Antibody Fv variants against a DMP19 domain protein

The binder, an antibody Fv, covers a mostly helical surface on the DNA mimic protein DMP19 C-terminal domain-containing protein from Betaproteobacteria. This surface mixes acidic and other polar side chains with aliphatic and aromatic patches. All structures and binding effects described here are computed predictions, not measurements.

Target sequence: MEDLDYVLEVIEPWISQYLTHGAESLSQLEAVGVGVWLLDAEVNNGGFDQYYFNTRGALALETVQALRSIGAGEAASLLEAANKDVPILPLPDDREERIVKLEEIAESSRFASLETEYYRGREDRIALLAEYLRKSIGR

Starting design: VH: QVQLVQSGAEVKKPGASVKVSCKASGYTFTDYPMNWVRQAPGQGLEWMGDILPSVGTAQYDKKFQGRVTMTRDTSISTAYMELSRLRSDDTAVYYCARMNPGQYGERGRNVWGQGTTVTVSS VL: DIQMTQSPSFLSASVGDRVTITCRASQGVFYFLAWYQQKPEKAPKRLIYALDNLESGVPSRFSGSGSGTEFTLTISSLQPEDFATYYCQQSLVRPKTFGQGTKLEIK

Predicted starting complex, target first:
Amino acid sequence: MEDLDYVLEVIEPWISQYLTHGAESLSQLEAVGVGVWLLDAEVNNGGFDQYYFNTRGALALETVQALRSIGAGEAASLLEAANKDVPILPLPDDREERIVKLEEIAESSRFASLETEYYRGREDRIALLAEYLRKSIGR
Amino acid sequence: QVQLVQSGAEVKKPGASVKVSCKASGYTFTDYPMNWVRQAPGQGLEWMGDILPSVGTAQYDKKFQGRVTMTRDTSISTAYMELSRLRSDDTAVYYCARMNPGQYGERGRNVWGQGTTVTVSS
Amino acid sequence: DIQMTQSPSFLSASVGDRVTITCRASQGVFYFLAWYQQKPEKAPKRLIYALDNLESGVPSRFSGSGSGTEFTLTISSLQPEDFATYYCQQSLVRPKTFGQGTKLEIK
Repeated sequence: MEDLDYVLEVIEPWISQYLTHGAESLSQLEAVGVGVWLLDAEVNNGGFDQYYFNTRGALALETVQALRSIGAGEAASLLEAANKDVPILPLPDDREERIVKLEEIAESSRFASLETEYYRGREDRIALLAEYLRKSIGR
Repeated sequence: QVQLVQSGAEVKKPGASVKVSCKASGYTFTDYPMNWVRQAPGQGLEWMGDILPSVGTAQYDKKFQGRVTMTRDTSISTAYMELSRLRSDDTAVYYCARMNPGQYGERGRNVWGQGTTVTVSS
Repeated sequence: DIQMTQSPSFLSASVGDRVTITCRASQGVFYFLAWYQQKPEKAPKRLIYALDNLESGVPSRFSGSGSGTEFTLTISSLQPEDFATYYCQQSLVRPKTFGQGTKLEIK
């Protein structure tokens, strides 16, 4: 099974749990899988702006360590830097309030430069996550 | 105002190549992926690939792998899609699009070029 | 690759009707689901992003819903300007596949 297909198969019930019951419903392993995958999916689709807007950064702080745990240290440093530019984590549940908070940092944030480094990164984050999950689950 | 302006219509013979341009304005070109989508006459939308303008890395649908090249010139905020070894079934309207959801304050988080008609006929 | 299958392919309805279009994914796509409207000879226009978020300027009669592998676009009271073809799209993984489309005709 290819790494992406494996990751998605493993995390599907965990993401469903997360979306229904929130981050506190996840075990540590589940938070690693969900957090790393959501970051990668959102940033590759629309950058850190999209990541924080769509996820509210609910797992953003934990995902820094999750990335380190799977061996994605470059991505961990980039996310850590991005988190420091966001005025409050998690961002508000209310969409309009989230827009206001992200607009407050639009000119001062380092998101564009951090995204460039994220895209240049040599770490295969999906492969690293897949390897981590295979070891943790034993399959 | 965010705007994507594409090059004009092309008529090509089978076996030729076509290169479509997409000039972005009204936003920082390097901050967002640029997507390419085509639509054959009477058919649905077909995602072809995207490019990350900041680094120039592109990803393609396997259907086009080996025939498509997506590039960009960041000095003029322009993305390019080149399709080689054209066949009659490559006749379509080709769109560039910025498809980022959920961003604050920016007009054109989802904005499409006007489309470029490519006709492949002998 | 994730296949997106829409139903119905064609739909005919009257002004004022409630219209429902369904999109089914070959695997879960979570909230990475968008809906597009395309009128003849025009580029597509996104109506809904991230499952159920309405684009700015899109009338409130449009709504999105769903979970897992099954998603729905609803038009609560059909208007003459809603005559168009509608597409779902997943953006969870590349290729960012579209559904085959639903052509909505006004009686």

Binder residues carry H: for the heavy chain or L: for the light chain, and target residues have no prefix. Numbering is sequential along each chain. Each step is compared with the working design, the best variant up to that point.

The first step puts aspartate in place of H:Ser54, which grazes Thr116, Tyr119 and Arg120, and glutamate in place of L:Tyr31, which lies against Leu19, Leu38 and Glu42 and hydrogen-bonds to Glu42. The variant is expected to be a much weaker binder and is dropped. It cannot be placed reliably on the target, but a carboxylate beside Glu42 would plausibly be repelled.

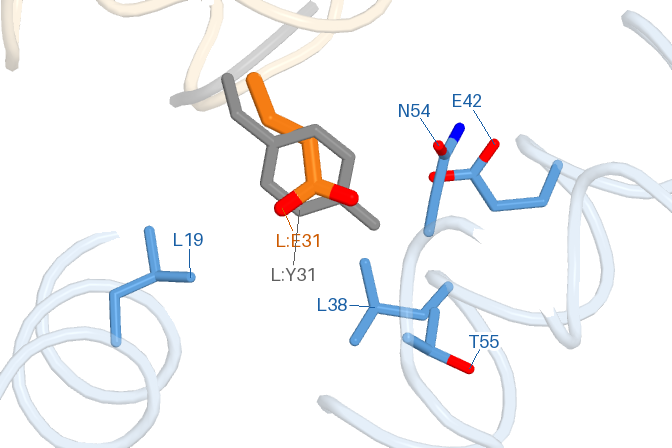
Glutamate (orange) in place of L:Tyr31 (gray), with target residues including Leu19, Leu38 and Glu42 in blue. Only one of the repeated predictions is pictured each time, with dashes for its possible hydrogen bonds; the discussion ignores those that don't recur across predictions.

Next, arginine in place of the same L:Tyr31 is paired with tyrosine in place of L:Leu54, which has no lasting target contact. The predicted effect is strongly negative, and neither is kept. Again no dependable binding geometry emerges. Arginine complements Glu42 in charge but may be a poor substitute for a ring against the leucines.

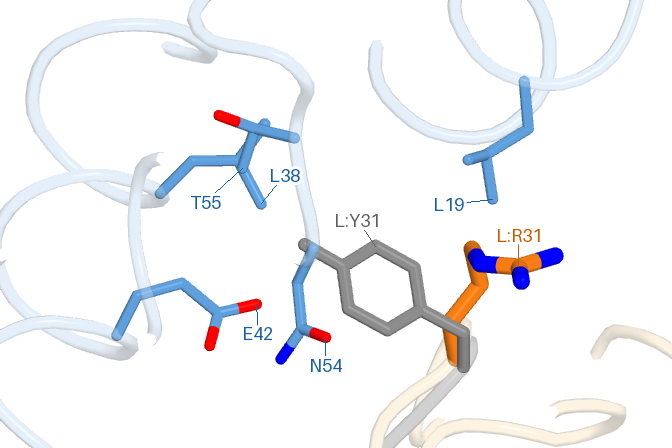
Arginine in place of L:Tyr31, with target Leu19, Leu38 and Glu42.

Asparagine in place of L:Tyr31 then accompanies valine in place of H:Leu52, which rests on Tyr119. This pair is predicted to diminish binding greatly and is discarded. The modelled complex is too uncertain to show contacts. Loss of L:Tyr31 is the likeliest common cause across these three steps, although none changes it alone.

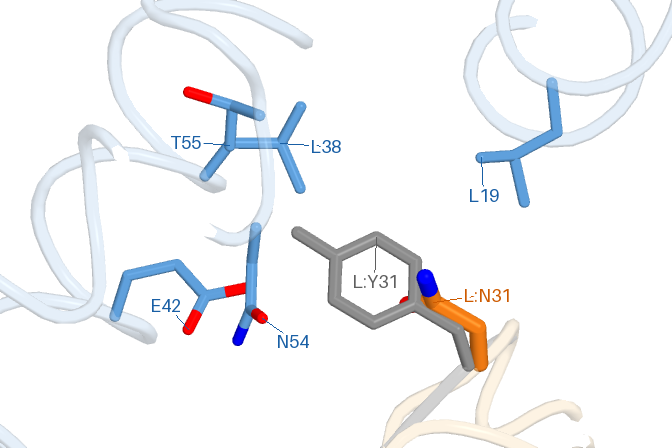
Asparagine in place of L:Tyr31, with target Leu19, Leu38 and Glu42.

The following step has glutamine in place of H:Ser54, at the edge of Thr116, and methionine in place of H:Tyr104, which covers Ile99, Leu102 and Glu103. The modelled interaction stays about the same, so the starting design remains. The glutamine hydrogen-bonds to Thr116 and the Ala112 backbone, while the methionine lies against Asp49. A gain at one site may offset a loss at the other.

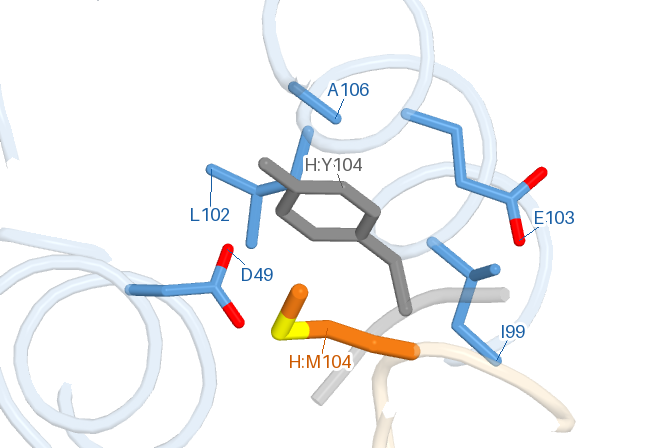
Methionine in place of H:Tyr104, with target Asp49, Ile99, Leu102 and Glu103.

Tyrosine in place of H:Leu52, the neighbour of Tyr119, is tested alone. It is predicted to boost binding greatly and enters the working design. The tyrosine still meets Tyr119 but also reaches Asn44 and hydrogen-bonds to its backbone, while H:Pro33 loses its packing against Asn45. A longer side chain with a donor at its tip probably helps by linking Tyr119 and Asn44.

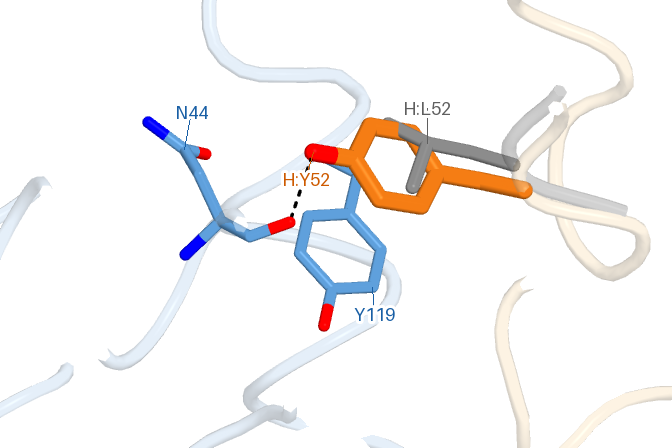
Tyrosine in place of H:Leu52, with target Asn44 and Tyr119.

Tyrosine in place of H:Val55, which contacts Thr116 and Arg120, comes with histidine in place of L:Ser91, whose backbone hydrogen-bonds to Asn45. The modelled interaction gets much weaker, and both are set aside. The new residues add hydrogen bonds to Arg120 and Asn45, yet H:Tyr52 loses its hold on Asn44. Extra bulk at either site may disturb the surrounding fit.

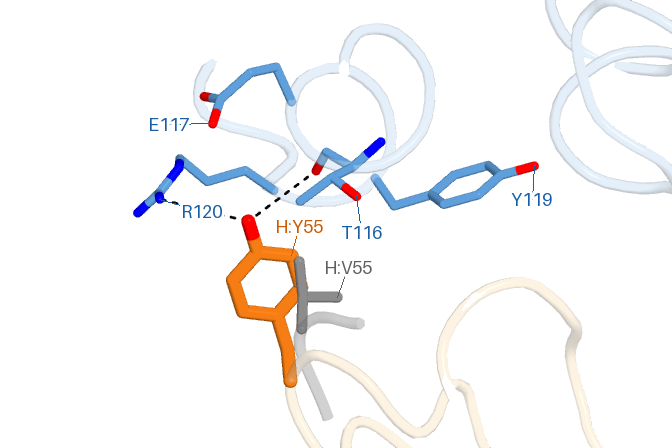
Tyrosine in place of H:Val55, with target Thr116, Tyr119 and Arg120.

In CDR-H3, lysine goes in place of H:Gly102, which only brushes Asp49 and Phe53, and proline in place of H:Gln103, which leans on Asp49 and bonds to it through its own backbone. The pair is predicted to be helpful and is carried forward. The lysine forms salt bridges with Asp49 and Glu115 and a hydrogen bond to the Gly46 backbone, and the proline sits against Phe53 and Ile99. Arg95 also exchanges L:Tyr49 for L:Asp52 and L:Asn53 as partners. Both charge pairing and nonpolar packing may contribute.

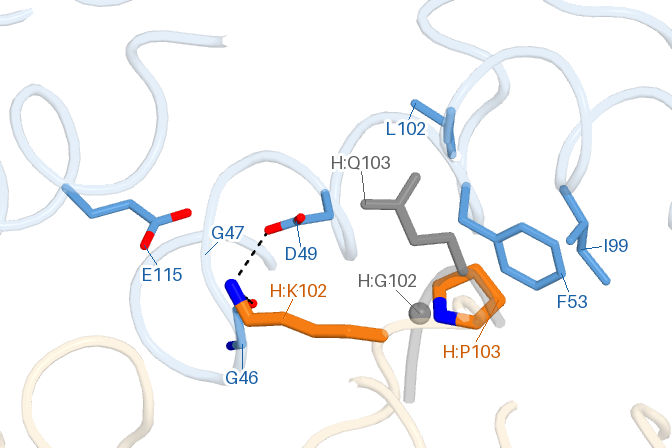
Lysine in place of H:Gly102 and proline in place of H:Gln103, with target Asp49, Phe53, Ile99 and Glu115.

Alanine in place of the salt-bridging H:Lys102 is then combined with tyrosine in place of H:Arg107, which skims Ala106. The result is expected to be a weaker binder and is not retained. Neither new residue holds a target contact, and the bridge from L:Asp52 to Arg95 disappears. Removing the positive charge between Asp49 and Glu115 is the likelier cause, though it is not isolated.

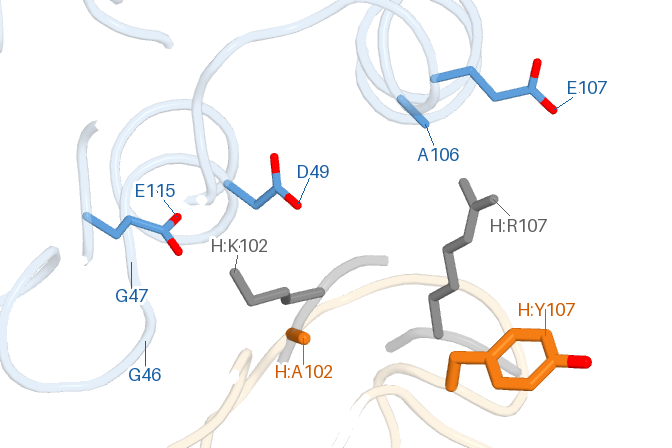
Alanine in place of H:Lys102 and tyrosine in place of H:Arg107, with target Asp49, Ala106 and Glu115.

Another step sets methionine in place of H:Val55, now against Thr116, Tyr119 and Arg120, and leucine in place of L:Val93, in faint contact with Leu4 and Leu8. Together they are predicted to be very harmful, so the working design stands. The leucine meets Leu4, but the methionine keeps only Arg120, H:Ser54 leaves Thr116, and H:Tyr52 loses its packing against Asn44. Both variants that enlarge H:Val55 fare badly, suggesting a site suited to a compact residue, although each carries a second substitution.

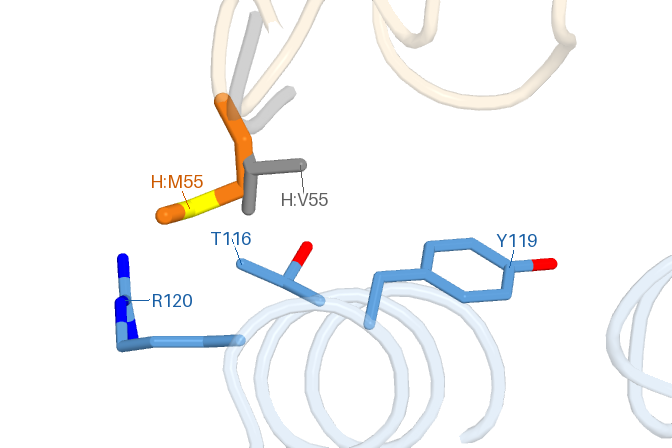
Methionine in place of H:Val55, with target Thr116, Tyr119 and Arg120.

Methionine is next placed at two sites: in place of L:Phe32, which lies across Leu38, Ala41 and Glu42, and in place of L:Asp52, the salt-bridge partner of Arg95. The predicted effect is negative, and neither is adopted. L:Met32 misses Leu38, and L:Met52 has no stable partner. The loss of the flat ring, of the charge pair, or of both could be responsible.

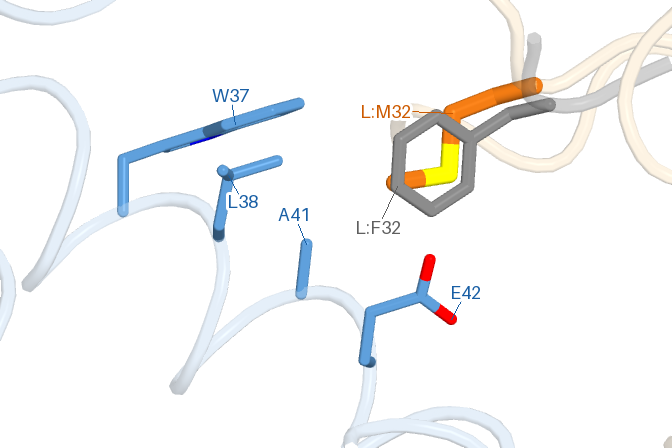
Methionine in place of L:Phe32, with target Leu38, Ala41 and Glu42.

Lysine in place of H:Pro101, which touches Gln50, is paired with phenylalanine in place of L:Leu92, which touches Trp37. This variant is expected to be a much stronger binder and becomes the working design. The phenylalanine spans Leu8, Ile15 and Trp37, and the lysine backbone hydrogen-bonds to Gln50. Fuller coverage of the hydrophobic patch and a backbone NH, which proline lacks, may both help. The gains apparently outweigh lost links from L:Asp52 to Arg95 and from L:Arg94 to Asn44.

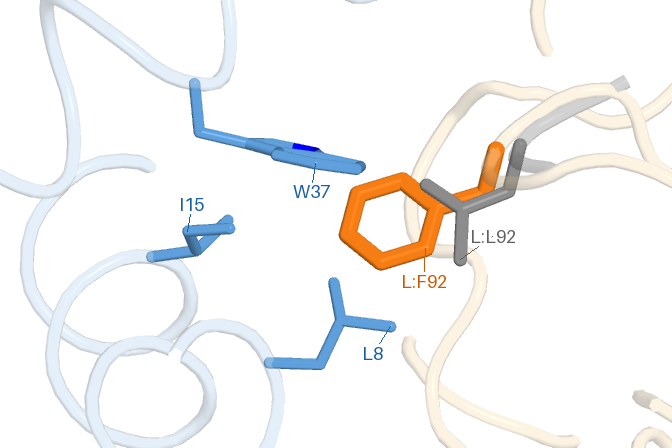
Phenylalanine in place of L:Leu92, with target Leu8, Ile15 and Trp37.

Lysine in place of H:Tyr52 alters the residue linking Asn44 and Tyr119. It is predicted to be harmless but no real gain, so tyrosine stays. The lysine reproduces both contacts and the hydrogen bond to the Asn44 backbone, and L:Arg94 regains its own bond there. Reach and a donor group thus seem to matter more here than aromaticity.

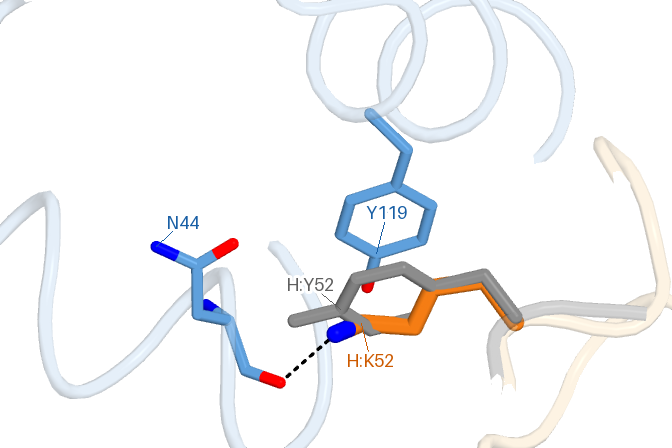
Lysine in place of H:Tyr52, with target Asn44 and Tyr119.

Serine in place of H:Pro33 changes a residue on the fringe of Asn44, Asn45 and Tyr119. The predicted effect is neutral, and proline is retained. The serine only grazes Asn45, which suggests that neither residue contributes much directly.

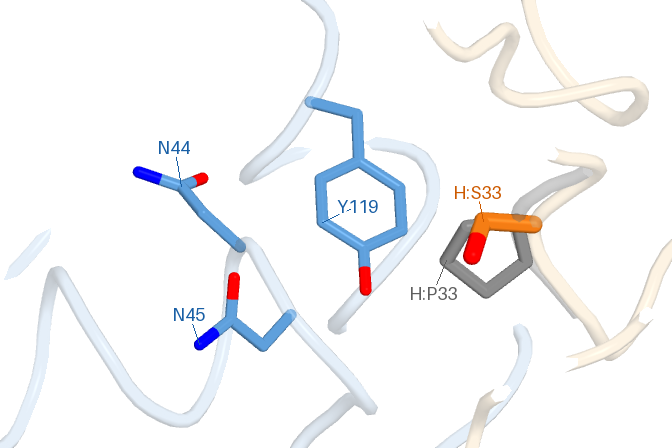
Serine in place of H:Pro33, with target Asn44, Asn45 and Tyr119.

With isoleucine in place of H:Arg107, a marginal neighbour of Ala106, the modelled interaction hardly changes, and arginine stays. The isoleucine makes no persistent contact, so this position probably lies outside the core interface.

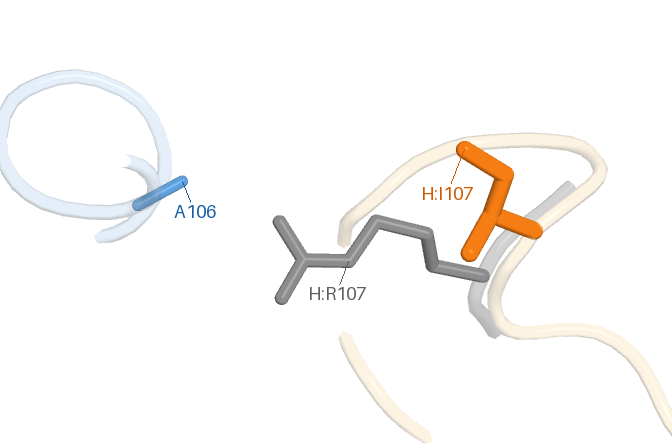
Isoleucine in place of H:Arg107, with target Ala106.

The best design overall differs from the start by H:Tyr52, H:Lys101, H:Lys102, H:Pro103 and L:Phe92. It is expected to be a much stronger binder than the starting design, and its interface is modelled with confidence.

Final design: VH: QVQLVQSGAEVKKPGASVKVSCKASGYTFTDYPMNWVRQAPGQGLEWMGDIYPSVGTAQYDKKFQGRVTMTRDTSISTAYMELSRLRSDDTAVYYCARMNKKPYGERGRNVWGQGTTVTVSS VL: DIQMTQSPSFLSASVGDRVTITCRASQGVFYFLAWYQQKPEKAPKRLIYALDNLESGVPSRFSGSGSGTEFTLTISSLQPEDFATYYCQQSFVRPKTFGQGTKLEIK

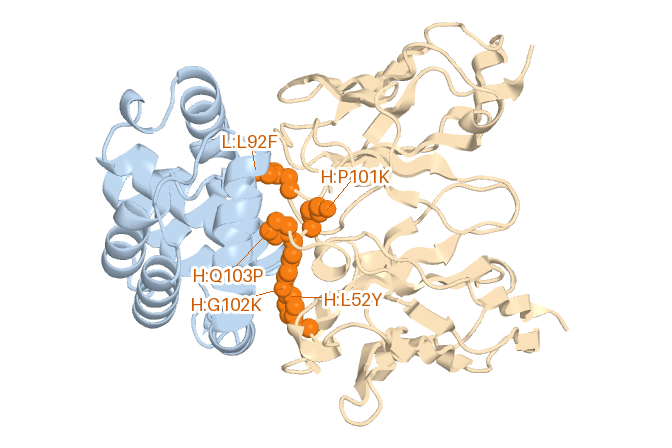
The final complex, with the target pale blue, the binder pale orange and side chains that differ from the start as orange spheres.

On the light chain, the predictions favor aromatic side chains against this target: L:Tyr31 bonded to Glu42, L:Phe32 over Leu38 and Ala41, and L:Phe92 across Leu8, Ile15 and Trp37. On the heavy chain, they favor a long hydrogen-bond donor at H:52, tyrosine or lysine, that reaches the Asn44 backbone, with a compact valine at H:55. In CDR-H3 they favor a backbone able to bond to Gln50 at H:101, a positive charge between Asp49 and Glu115 at H:102, and a small nonpolar ring against Phe53 and Ile99 at H:103.

The predictions argue against replacing L:Tyr31 with a charged or small polar residue, removing the ring of L:Phe32 or the charge of H:Lys102, and adding bulk at H:55 or possibly L:91 and L:93. The single substitutions tried at H:33 and H:107 make little difference. Apart from H:52, the favored and disfavored choices rest on paired substitutions, so each position's share remains an inference.